# Side-chain replacements in a nanobody directed at a Deinococcus DUF1844 protein

The site on this DUF1844 domain-containing protein from Deinococcus posed a mixed chemical problem. It combined helical surfaces, where nonpolar side chains lay among acidic ones, with a loop bearing both aromatic and polar groups. A nanobody (VHH) had to cover the nonpolar surface without stranding the charges beside it. All structures and outcomes reported here were computed, and none was tested by experiment.

Target sequence: MPNADFVGLVQSLLSTAEGAMGEFSPVHHRVQNDGLARDRAKKTVESSLRLLIMLQEKTRGNLDFTESDILSSAIQVVRDYHHQFEA

Starting nanobody: EVQLVESGGGLVQTGDSLRLSCAASGSEFDKYSVAWFRQAPGKQRELVARVSRLGFMDYADFAKVRFTISRDTAKQTVYLQMSSLRPEDTAVYYCAVGRVGKKYWGQGTQVTVSS

This is the structural model for those sequences.
Amino acid sequence: MPNADFVGLVQSLLSTAEGAMGEFSPVHHRVQNDGLARDRAKKTVESSLRLLIMLQEKTRGNLDFTESDILSSAIQVVRDYHHQFEA
Amino acid sequence: EVQLVESGGGLVQTGDSLRLSCAASGSEFDKYSVAWFRQAPGKQRELVARVSRLGFMDYADFAKVRFTISRDTAKQTVYLQMSSLRPEDTAVYYCAVGRVGKKYWGQGTQVTVSS
Repeated sequence: MPNADFVGLVQSLLSTAEGAMGEFSPVHHRVQNDGLARDRAKKTVESSLRLLIMLQEKTRGNLDFTESDILSSAIQVVRDYHHQFEA
Repeated sequence: EVQLVESGGGLVQTGDSLRLSCAASGSEFDKYSVAWFRQAPGKQRELVARVSRLGFMDYADFAKVRFTISRDTAKQTVYLQMSSLRPEDTAVYYCAVGRVGKKYWGQGTQVTVSS
């Protein structure tokens, strides 16, 4: 079954990017979540994306289906965020 | 654009269970995190529970044991299962979706818990 620590790490990286973008996230329990200023949000999203991609490369061939699906899905979400900064 | 309609509220007794539903319409519902908030009279609206588009769930401290959020993407519906209800849970419960720069709110459903 999926490793709980691995899933938790992926969730933490995703949640950091969510918070930076001002989405409802575990680090913000307020009605208003404005996220970070644009420059800091971009750097935070880039960092989360880089770390998630690093996890994918370092775990190649060693994830079960659920772990792999969660990781690739999280990467796609954070890529969607990063795309919002490309003008 | 997303439109949200809450249902399932009502008057119940202390100790009862109640399931709230939030039906979403419009495109891209599965691209949002979804949350339940509540607002008691004279108080600020507060987070109850959240579910990310990947299914990760977070709860306010008062909800961690007694409430469960879930999401049915095929039906574009989010649920809040509330158990062991108490008078302090009396509030209007709102469904909301959040994305960068935009938040969409439902009209709310009243939950009243009597002694």

Residues were numbered sequentially along each chain, without an antibody numbering scheme. Each round applied one or two replacements to the nanobody that was the running best at the time.

1. A35G removed the methyl group of Ala35 in CDR1, which lay against Phe24 in the target loop. The replacement was predicted to weaken binding and was dropped. No reliable binding pose emerged. Glycine may have left a gap beside the aromatic ring or loosened the supporting strand.

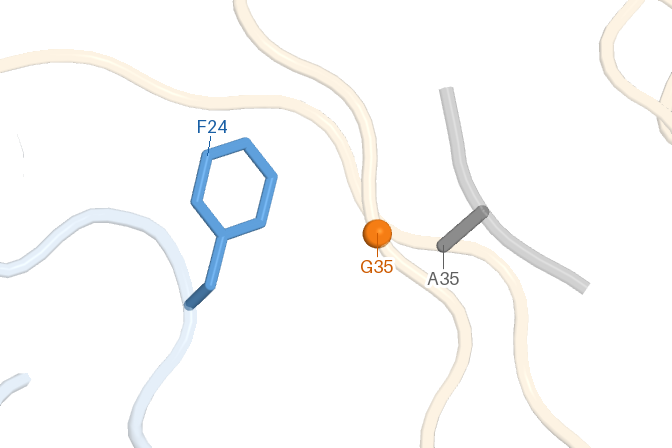
A35G is shown near target Phe24, with the old side chain in gray, the new one in orange and target residues in blue, as in all close-ups. Here and below, any dashes link polar atoms that lie close in one sampled model; the description keeps to bonds found in a majority of the models.

2. V97Y+R99Y altered two CDR3 positions: Val97 grazed target Phe24, and Arg99 grazed target Glu23 and Gln84. The pair was inferior by the score and was discarded. The variant could not be placed with confidence. Two aromatic rings may have disturbed CDR3, but their effects could not be separated.

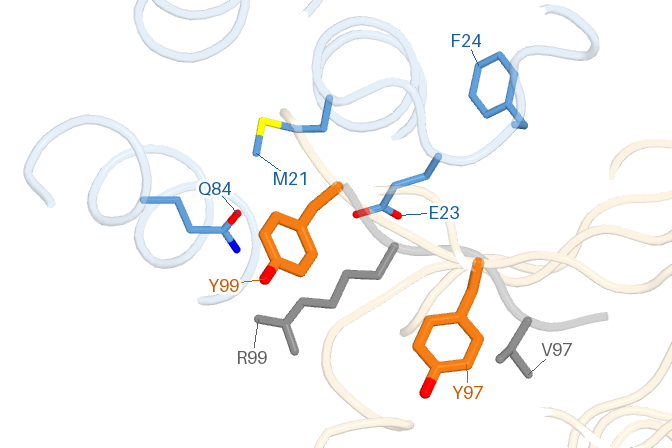
V97Y+R99Y is shown with target Met21, Glu23, Phe24 and Gln84.

3. F56Q+R99N changed Phe56 in CDR2, which covered target Val7, Gln11, Leu14 and Ile70, along with the lightly engaged Arg99. A less stable complex was predicted, so the starting design remained the running best. The pose was uncertain. Loss of a ring from a largely nonpolar patch was a plausible cause, although the second replacement may have contributed.

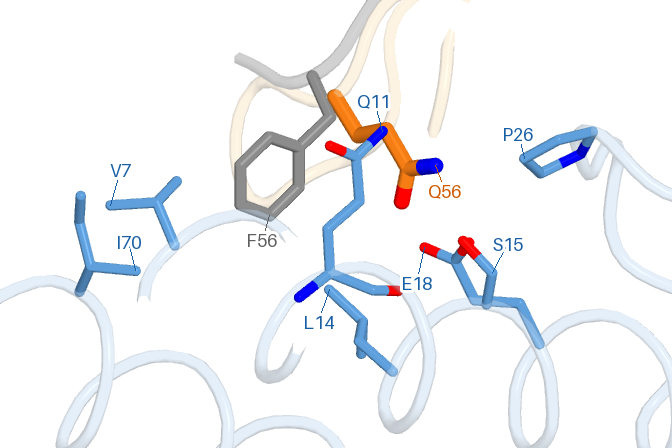
F56Q, laid onto the earlier design's pose, is shown with target Val7, Gln11, Leu14 and Ile70.

4. L54V+V100F shortened Leu54 in CDR2, which contacted target Leu14, Ser73, Ala74 and Val77, and enlarged Val100 in CDR3, which contacted target Met21. Together they were predicted to strengthen binding, and both were carried forward. Val54 kept all the old partners except Val77. Phe100 reached target Tyr81 and Gln84, while its backbone and that of Arg99 hydrogen-bonded to target Glu23. Nanobody Gly101 also gained a backbone-to-backbone bond with target Met21. Better seating of CDR3 may have explained the gain, but neither replacement was tested alone.

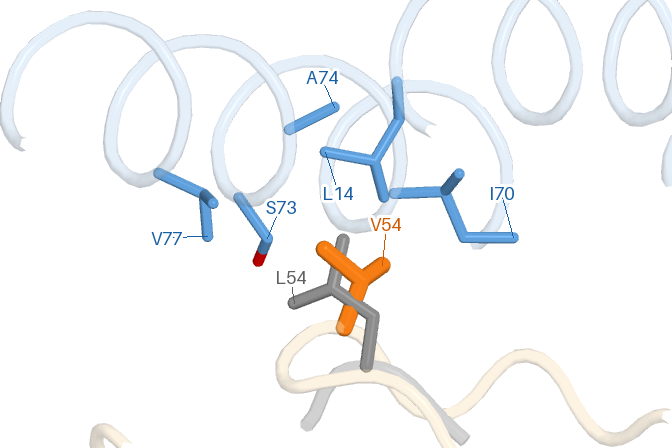
L54V is shown with target Leu14, Ile70, Ser73, Ala74 and Val77.

5. S52R put a long cationic side chain in place of Ser52 in CDR2, which made only marginal contact with target Leu14 and Glu18. It was predicted to destabilize the complex severely and was not kept. No dependable pose was obtained. Despite the nearby acid, there was probably too little room for arginine.

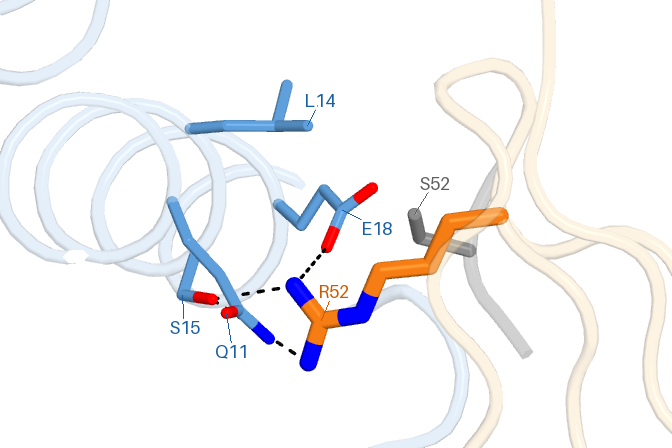
S52R is shown with target Gln11, Leu14, Ser15 and Glu18.

6. S33V removed the hydroxyl through which Ser33 in CDR1 hydrogen-bonded to target Glu23. The variant was superior by the score and became the running best. Val33 rested against target Glu23 and Phe24, and nanobody Phe100 gained contact with target Asp80. Framework residues Phe37 and Arg45 lost target Val31, and nanobody Lys103 lost a bond to the backbone of target Asn33. Nonpolar packing beside the target loop apparently outweighed these losses.

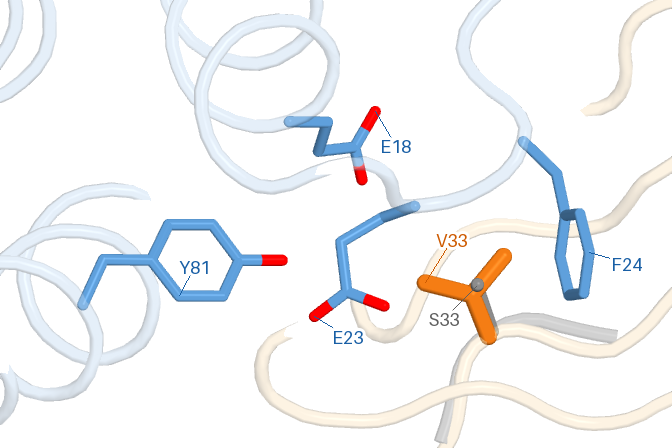
S33V is shown with target Glu18, Glu23, Phe24 and Tyr81.

7. R50H replaced Arg50 in CDR2, which formed a salt bridge with target Glu18, hydrogen-bonded to the backbone of target Phe24 and lay along target Phe24, Ser25 and Pro26. Weaker binding was predicted, and arginine was retained. His50 contacted only Phe24, and nanobody Phe100 lost target Asp80. In this setting, nothing appeared to compensate for the missing polar interactions.

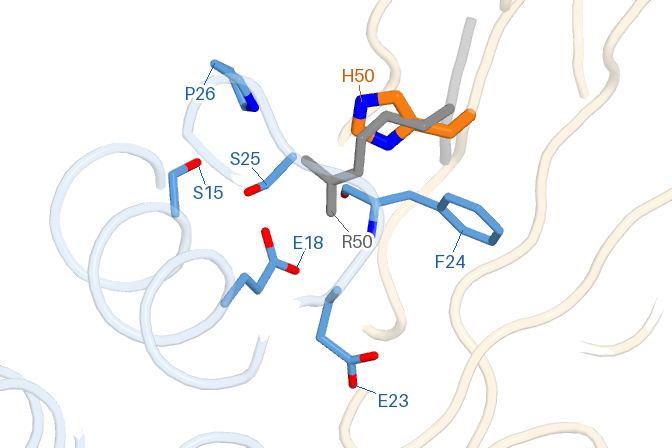
R50H is shown with target Glu18, Phe24, Ser25 and Pro26.

8. R50P+A96E changed the same arginine together with Ala96 in CDR3, which sat against target Phe24. This pair was far inferior by the score and was rejected. Pro50 kept only the Phe24 contact, and Glu96 merely brushed target Glu23 and Ser25. Nanobody Phe37 and Lys103 left Phe24 for neighboring loop residues. Proline within a strand and an acid beside an aromatic ring could each have upset the packing.

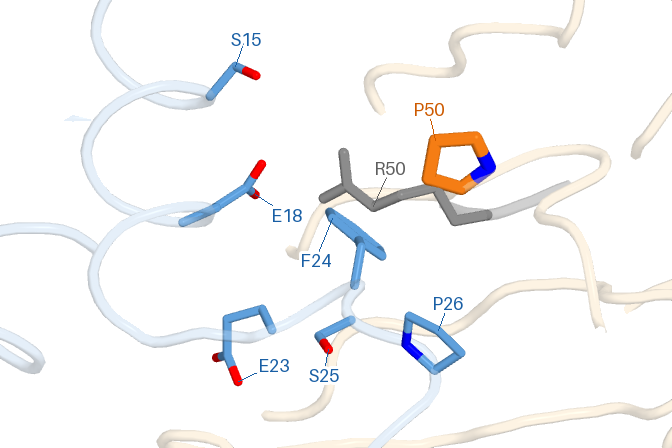
R50P is shown with target Glu18, Phe24, Ser25 and Pro26.

9. V54Y+F100Y introduced tyrosine at Val54, which contacted target Leu14, Ser73 and Ala74, and at Phe100, which contacted target Asp80, Tyr81 and Gln84. Binding was predicted to weaken sharply, and neither replacement was kept. Tyr100 preserved the contacts of phenylalanine. Tyr54 lost Leu14 and Ala74, instead touching target Ile70 and Ser73 and hydrogen-bonding to target Asp69. This suggested a poor fit at position 54, without excluding a cost from the hydroxyl at position 100.

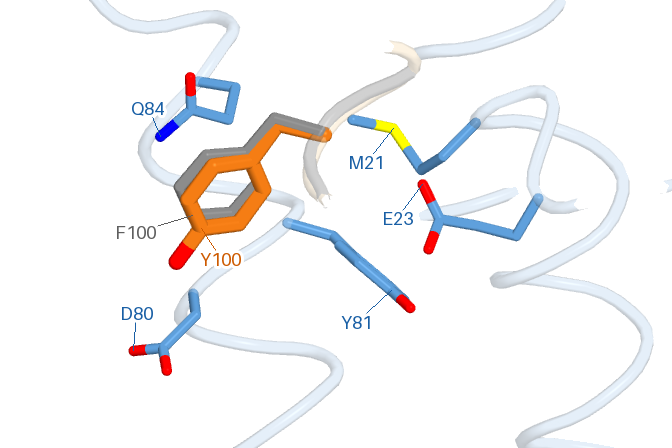
F100Y is shown with target Met21, Glu23, Asp80, Tyr81 and Gln84.

10. D58N+G101T changed Asp58 in CDR2, which lay against target Pro26, and Gly101 in CDR3, which bonded to the backbone of target Met21. The replacements were predicted to destabilize the complex and were set aside. Asn58 only grazed target Gln11, Thr101 made no persistent contact, and nanobody Val54 lost target Ala74. Threonine may have disfavored a backbone shape open to glycine, though either replacement could have been responsible.

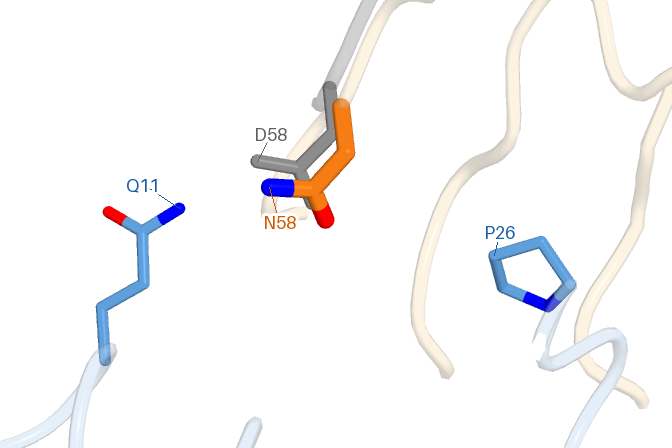
D58N is shown with target Gln11 and Pro26.

11. R53K+G98E altered Arg53 in CDR2, which contacted target Val77 and formed a salt bridge with target Asp80, and Gly98 in CDR3, which lay just within reach of target Glu23 and Phe24. The score placed the variant far below the running best, and it was discarded. Its pose was unresolved. Lysine might have paired less well with Asp80, or the new glutamate might have repelled Glu23.

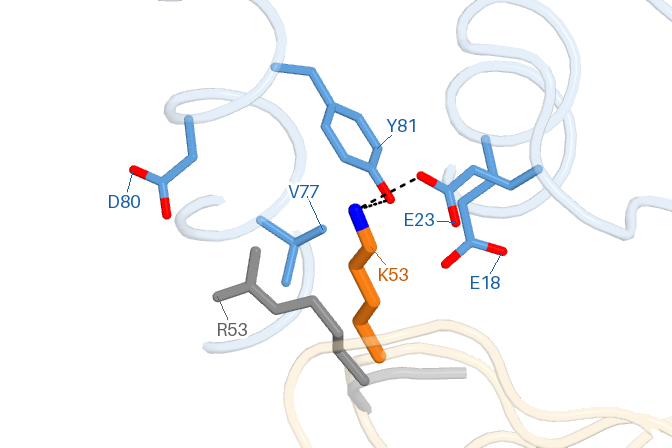
R53K is shown with target Val77, Asp80 and Tyr81.

12. G98S added a small polar side chain at the same glycine, next to target Glu23 and Phe24. The replacement was predicted to stabilize the complex and was carried forward. Ser98 hydrogen-bonded to Glu23 and contacted Phe24, while nanobody Arg50 lost its bond to the Phe24 backbone. Serine probably supplied a donor for the acid while adding little bulk.

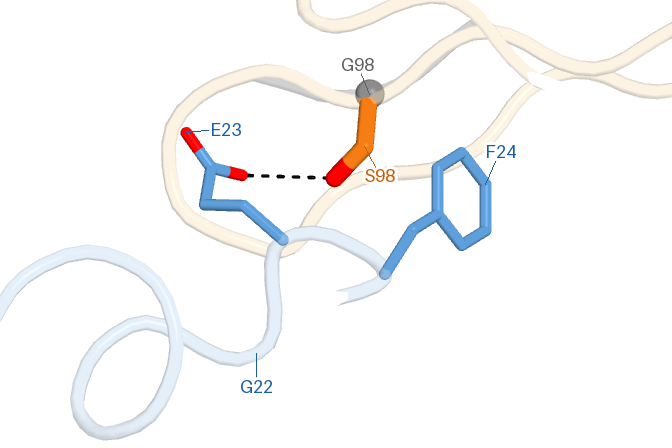
G98S is shown with target Gly22, Glu23 and Phe24.

13. S98T+F100R changed that serine and Phe100, whose ring now contacted target Met21, Asp80, Tyr81 and Gln84. The prediction was for much weaker binding, so the running best stood. Thr98 kept the bond to target Glu23. Arg100 formed a salt bridge with Asp80 but lost Met21 and Tyr81. The ion pair may have been a poor exchange for aromatic packing, although crowding by threonine was also possible.

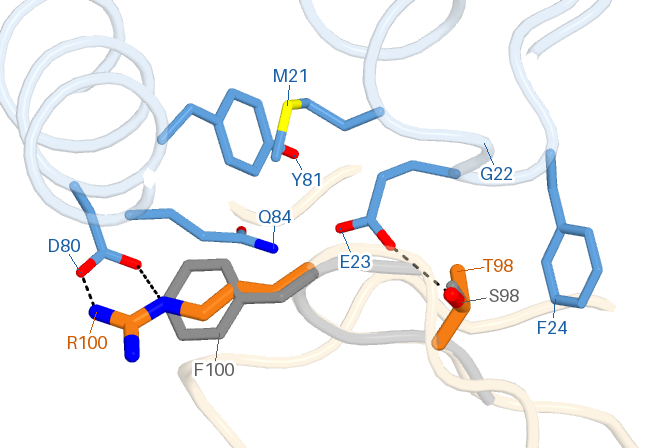
S98T+F100R is shown with target Met21, Glu23, Phe24, Asp80, Tyr81 and Gln84.

14. R50H was repeated with Ser98 present. Arg50 still paired with target Glu18 and lay along target Phe24, Ser25 and Pro26, but no longer bonded to the loop backbone. Predicted binding was essentially unchanged, and the replacement was not adopted. His50 again contacted only Phe24, and framework Trp105 lost its contact with that residue. Arginine perhaps had less to lose than in round 7, its backbone bond being already absent.

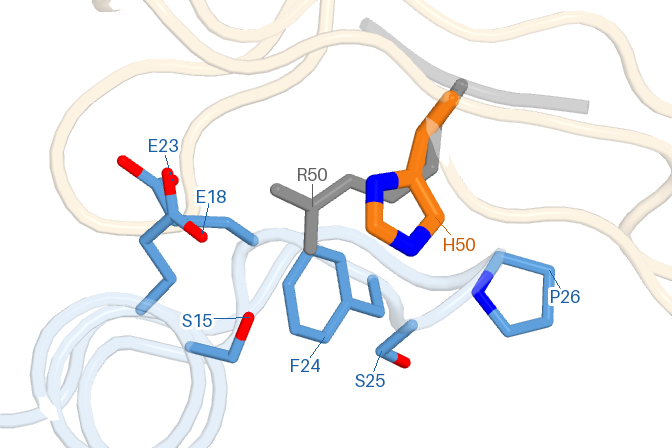
R50H is shown in the Ser98 design with target Glu18, Phe24, Ser25 and Pro26.

15. V54H placed an imidazole ring where Val54 met target Leu14, Ser73 and Ala74. The complex was predicted to be much less stable, and valine was retained. His54 contacted target Ser73 and Val77 but, like tyrosine in round 9, lost Leu14 and Ala74. This patch appeared to suit a compact aliphatic group better than a polar ring.

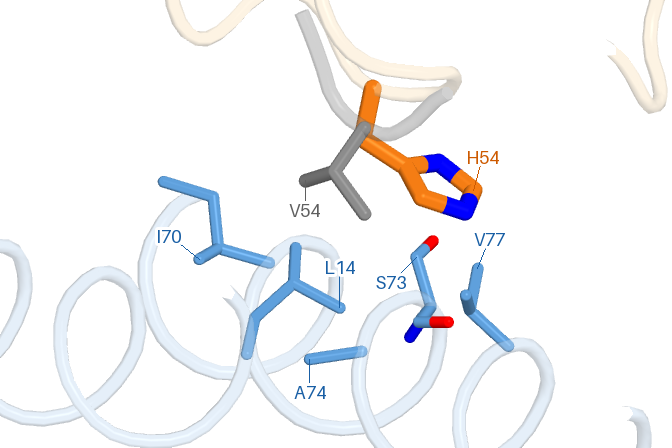
V54H is shown with target Leu14, Ser73, Ala74 and Val77.

16. F56Q+F100I removed two aromatic rings: Phe56 from target Val7, Gln11, Leu14 and Ile70, and Phe100 from target Met21, Asp80, Tyr81 and Gln84. The variant was far inferior by the score and was dropped. As with the other F56Q variant, no trustworthy pose was found. Reduced nonpolar coverage was the likely cause, but the share of each position was unknown.

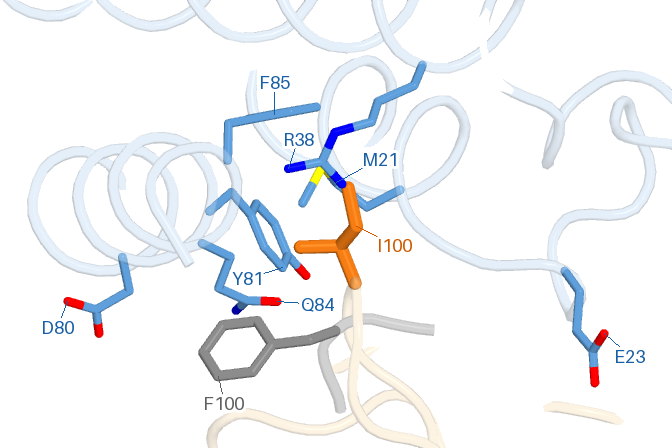
F100I is shown with target Met21, Asp80, Tyr81 and Gln84.

17. S52N+R53E enlarged Ser52, on the edge of contact with target Leu14 and Glu18, and reversed the charge of Arg53, which met target Val77 and Asp80. A large loss of binding strength was predicted, and the pair was rejected. The model gave no settled pose. Glutamate would have turned the Asp80 salt bridge into a repulsion, although this round did not isolate that effect.

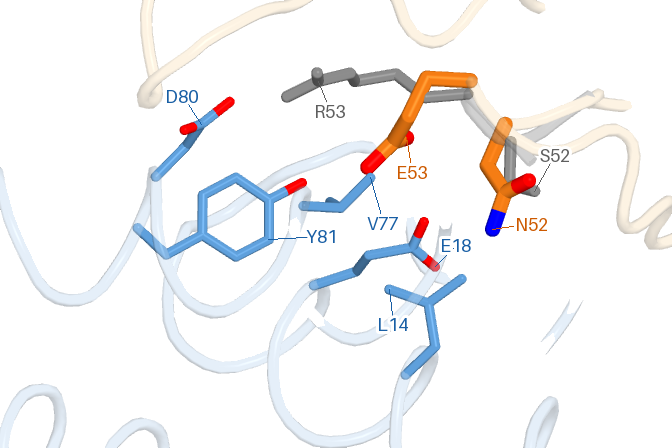
S52N+R53E, laid onto the earlier design's pose, is shown with target Leu14, Glu18, Val77 and Asp80.

18. R50H+S52N combined replacements at Arg50, the partner of target Glu18 and of target Phe24, Ser25 and Pro26, and at the lightly engaged Ser52. The pair was predicted to strengthen binding and became the running best. Asn52 hydrogen-bonded to Glu18, while His50 contacted all three loop residues and bonded to the Ser25 backbone. Framework Phe37 and Arg45 regained target Val31, although nanobody Phe100 lost target Met21. Because R50H alone had been neutral in round 14, the gain required Asn52, which plausibly took over as the partner of Glu18. Whether it also required His50 was not established.

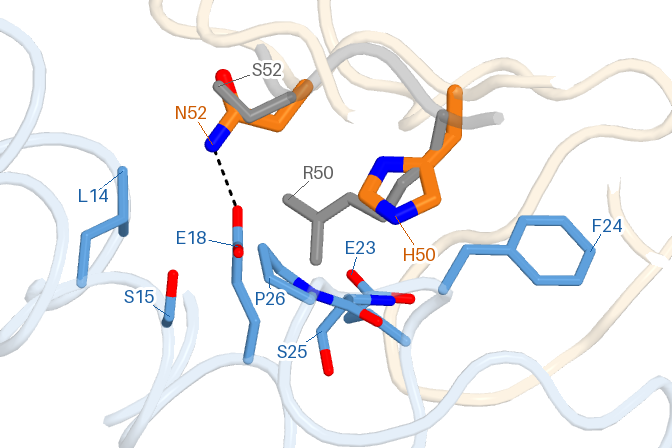
R50H+S52N is shown with target Leu14, Glu18, Phe24, Ser25 and Pro26.

19. S98F exchanged Ser98, now hydrogen-bonded to both target Glu23 and the backbone of target Phe24, for an aromatic residue. It was predicted to destabilize the complex greatly and was not kept. The pose shifted, Phe98 contacted only Glu23, and nanobody Ala35 and Phe37 lost Phe24. The ring could not donate hydrogen bonds and was probably too large for the space.

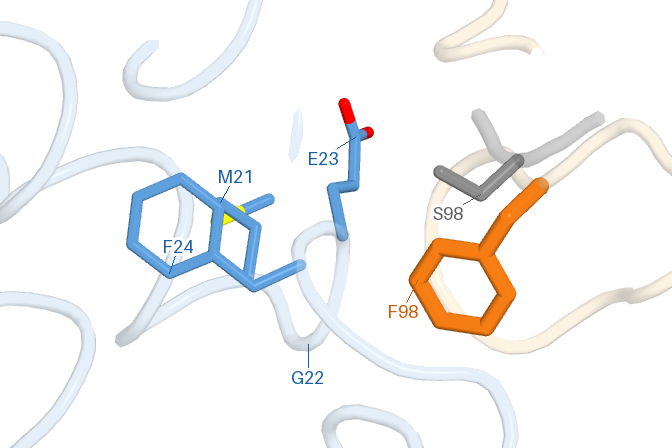
S98F is shown with target Met21, Gly22, Glu23 and Phe24.

The best design overall was that of round 18, carrying S33V+R50H+S52N+L54V+G98S+V100F. It was far superior to the starting nanobody by the score, and its interface was predicted with confidence.

Final nanobody: EVQLVESGGGLVQTGDSLRLSCAASGSEFDKYVVAWFRQAPGKQRELVAHVNRVGFMDYADFAKVRFTISRDTAKQTVYLQMSSLRPEDTAVYYCAVSRFGKKYWGQGTQVTVSS

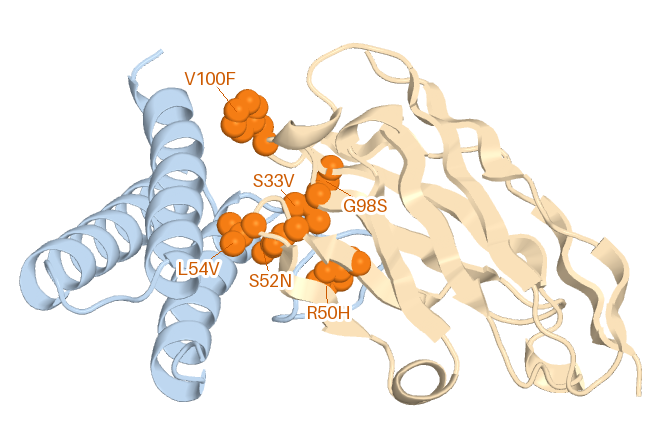
The whole final complex is shown with the target in pale blue, the nanobody in pale orange and the side chains that differ from the start as orange spheres.

The predictions favored a binder that closely enclosed target Phe24, using small side chains at nanobody positions 33, 35, 96 and 98 alongside Phe37, His50, Lys103 and Trp105. On the target helices, they favored a compact aliphatic residue at nanobody position 54 and phenylalanine at positions 56 and 100, although the evidence for both rings came from paired replacements. Each of three target acids had a hydrogen-bond donor or counter-charge from the nanobody: Asn52 for Glu18, Ser98 and the CDR3 backbone for Glu23, and Arg53 for Asp80. The predictions disfavored glycine at position 35, large side chains at 52 and 98, and polar rings at 54. Less directly, they argued against acids at 53, 96 and 98, and against giving up aromatic packing to gain a salt bridge.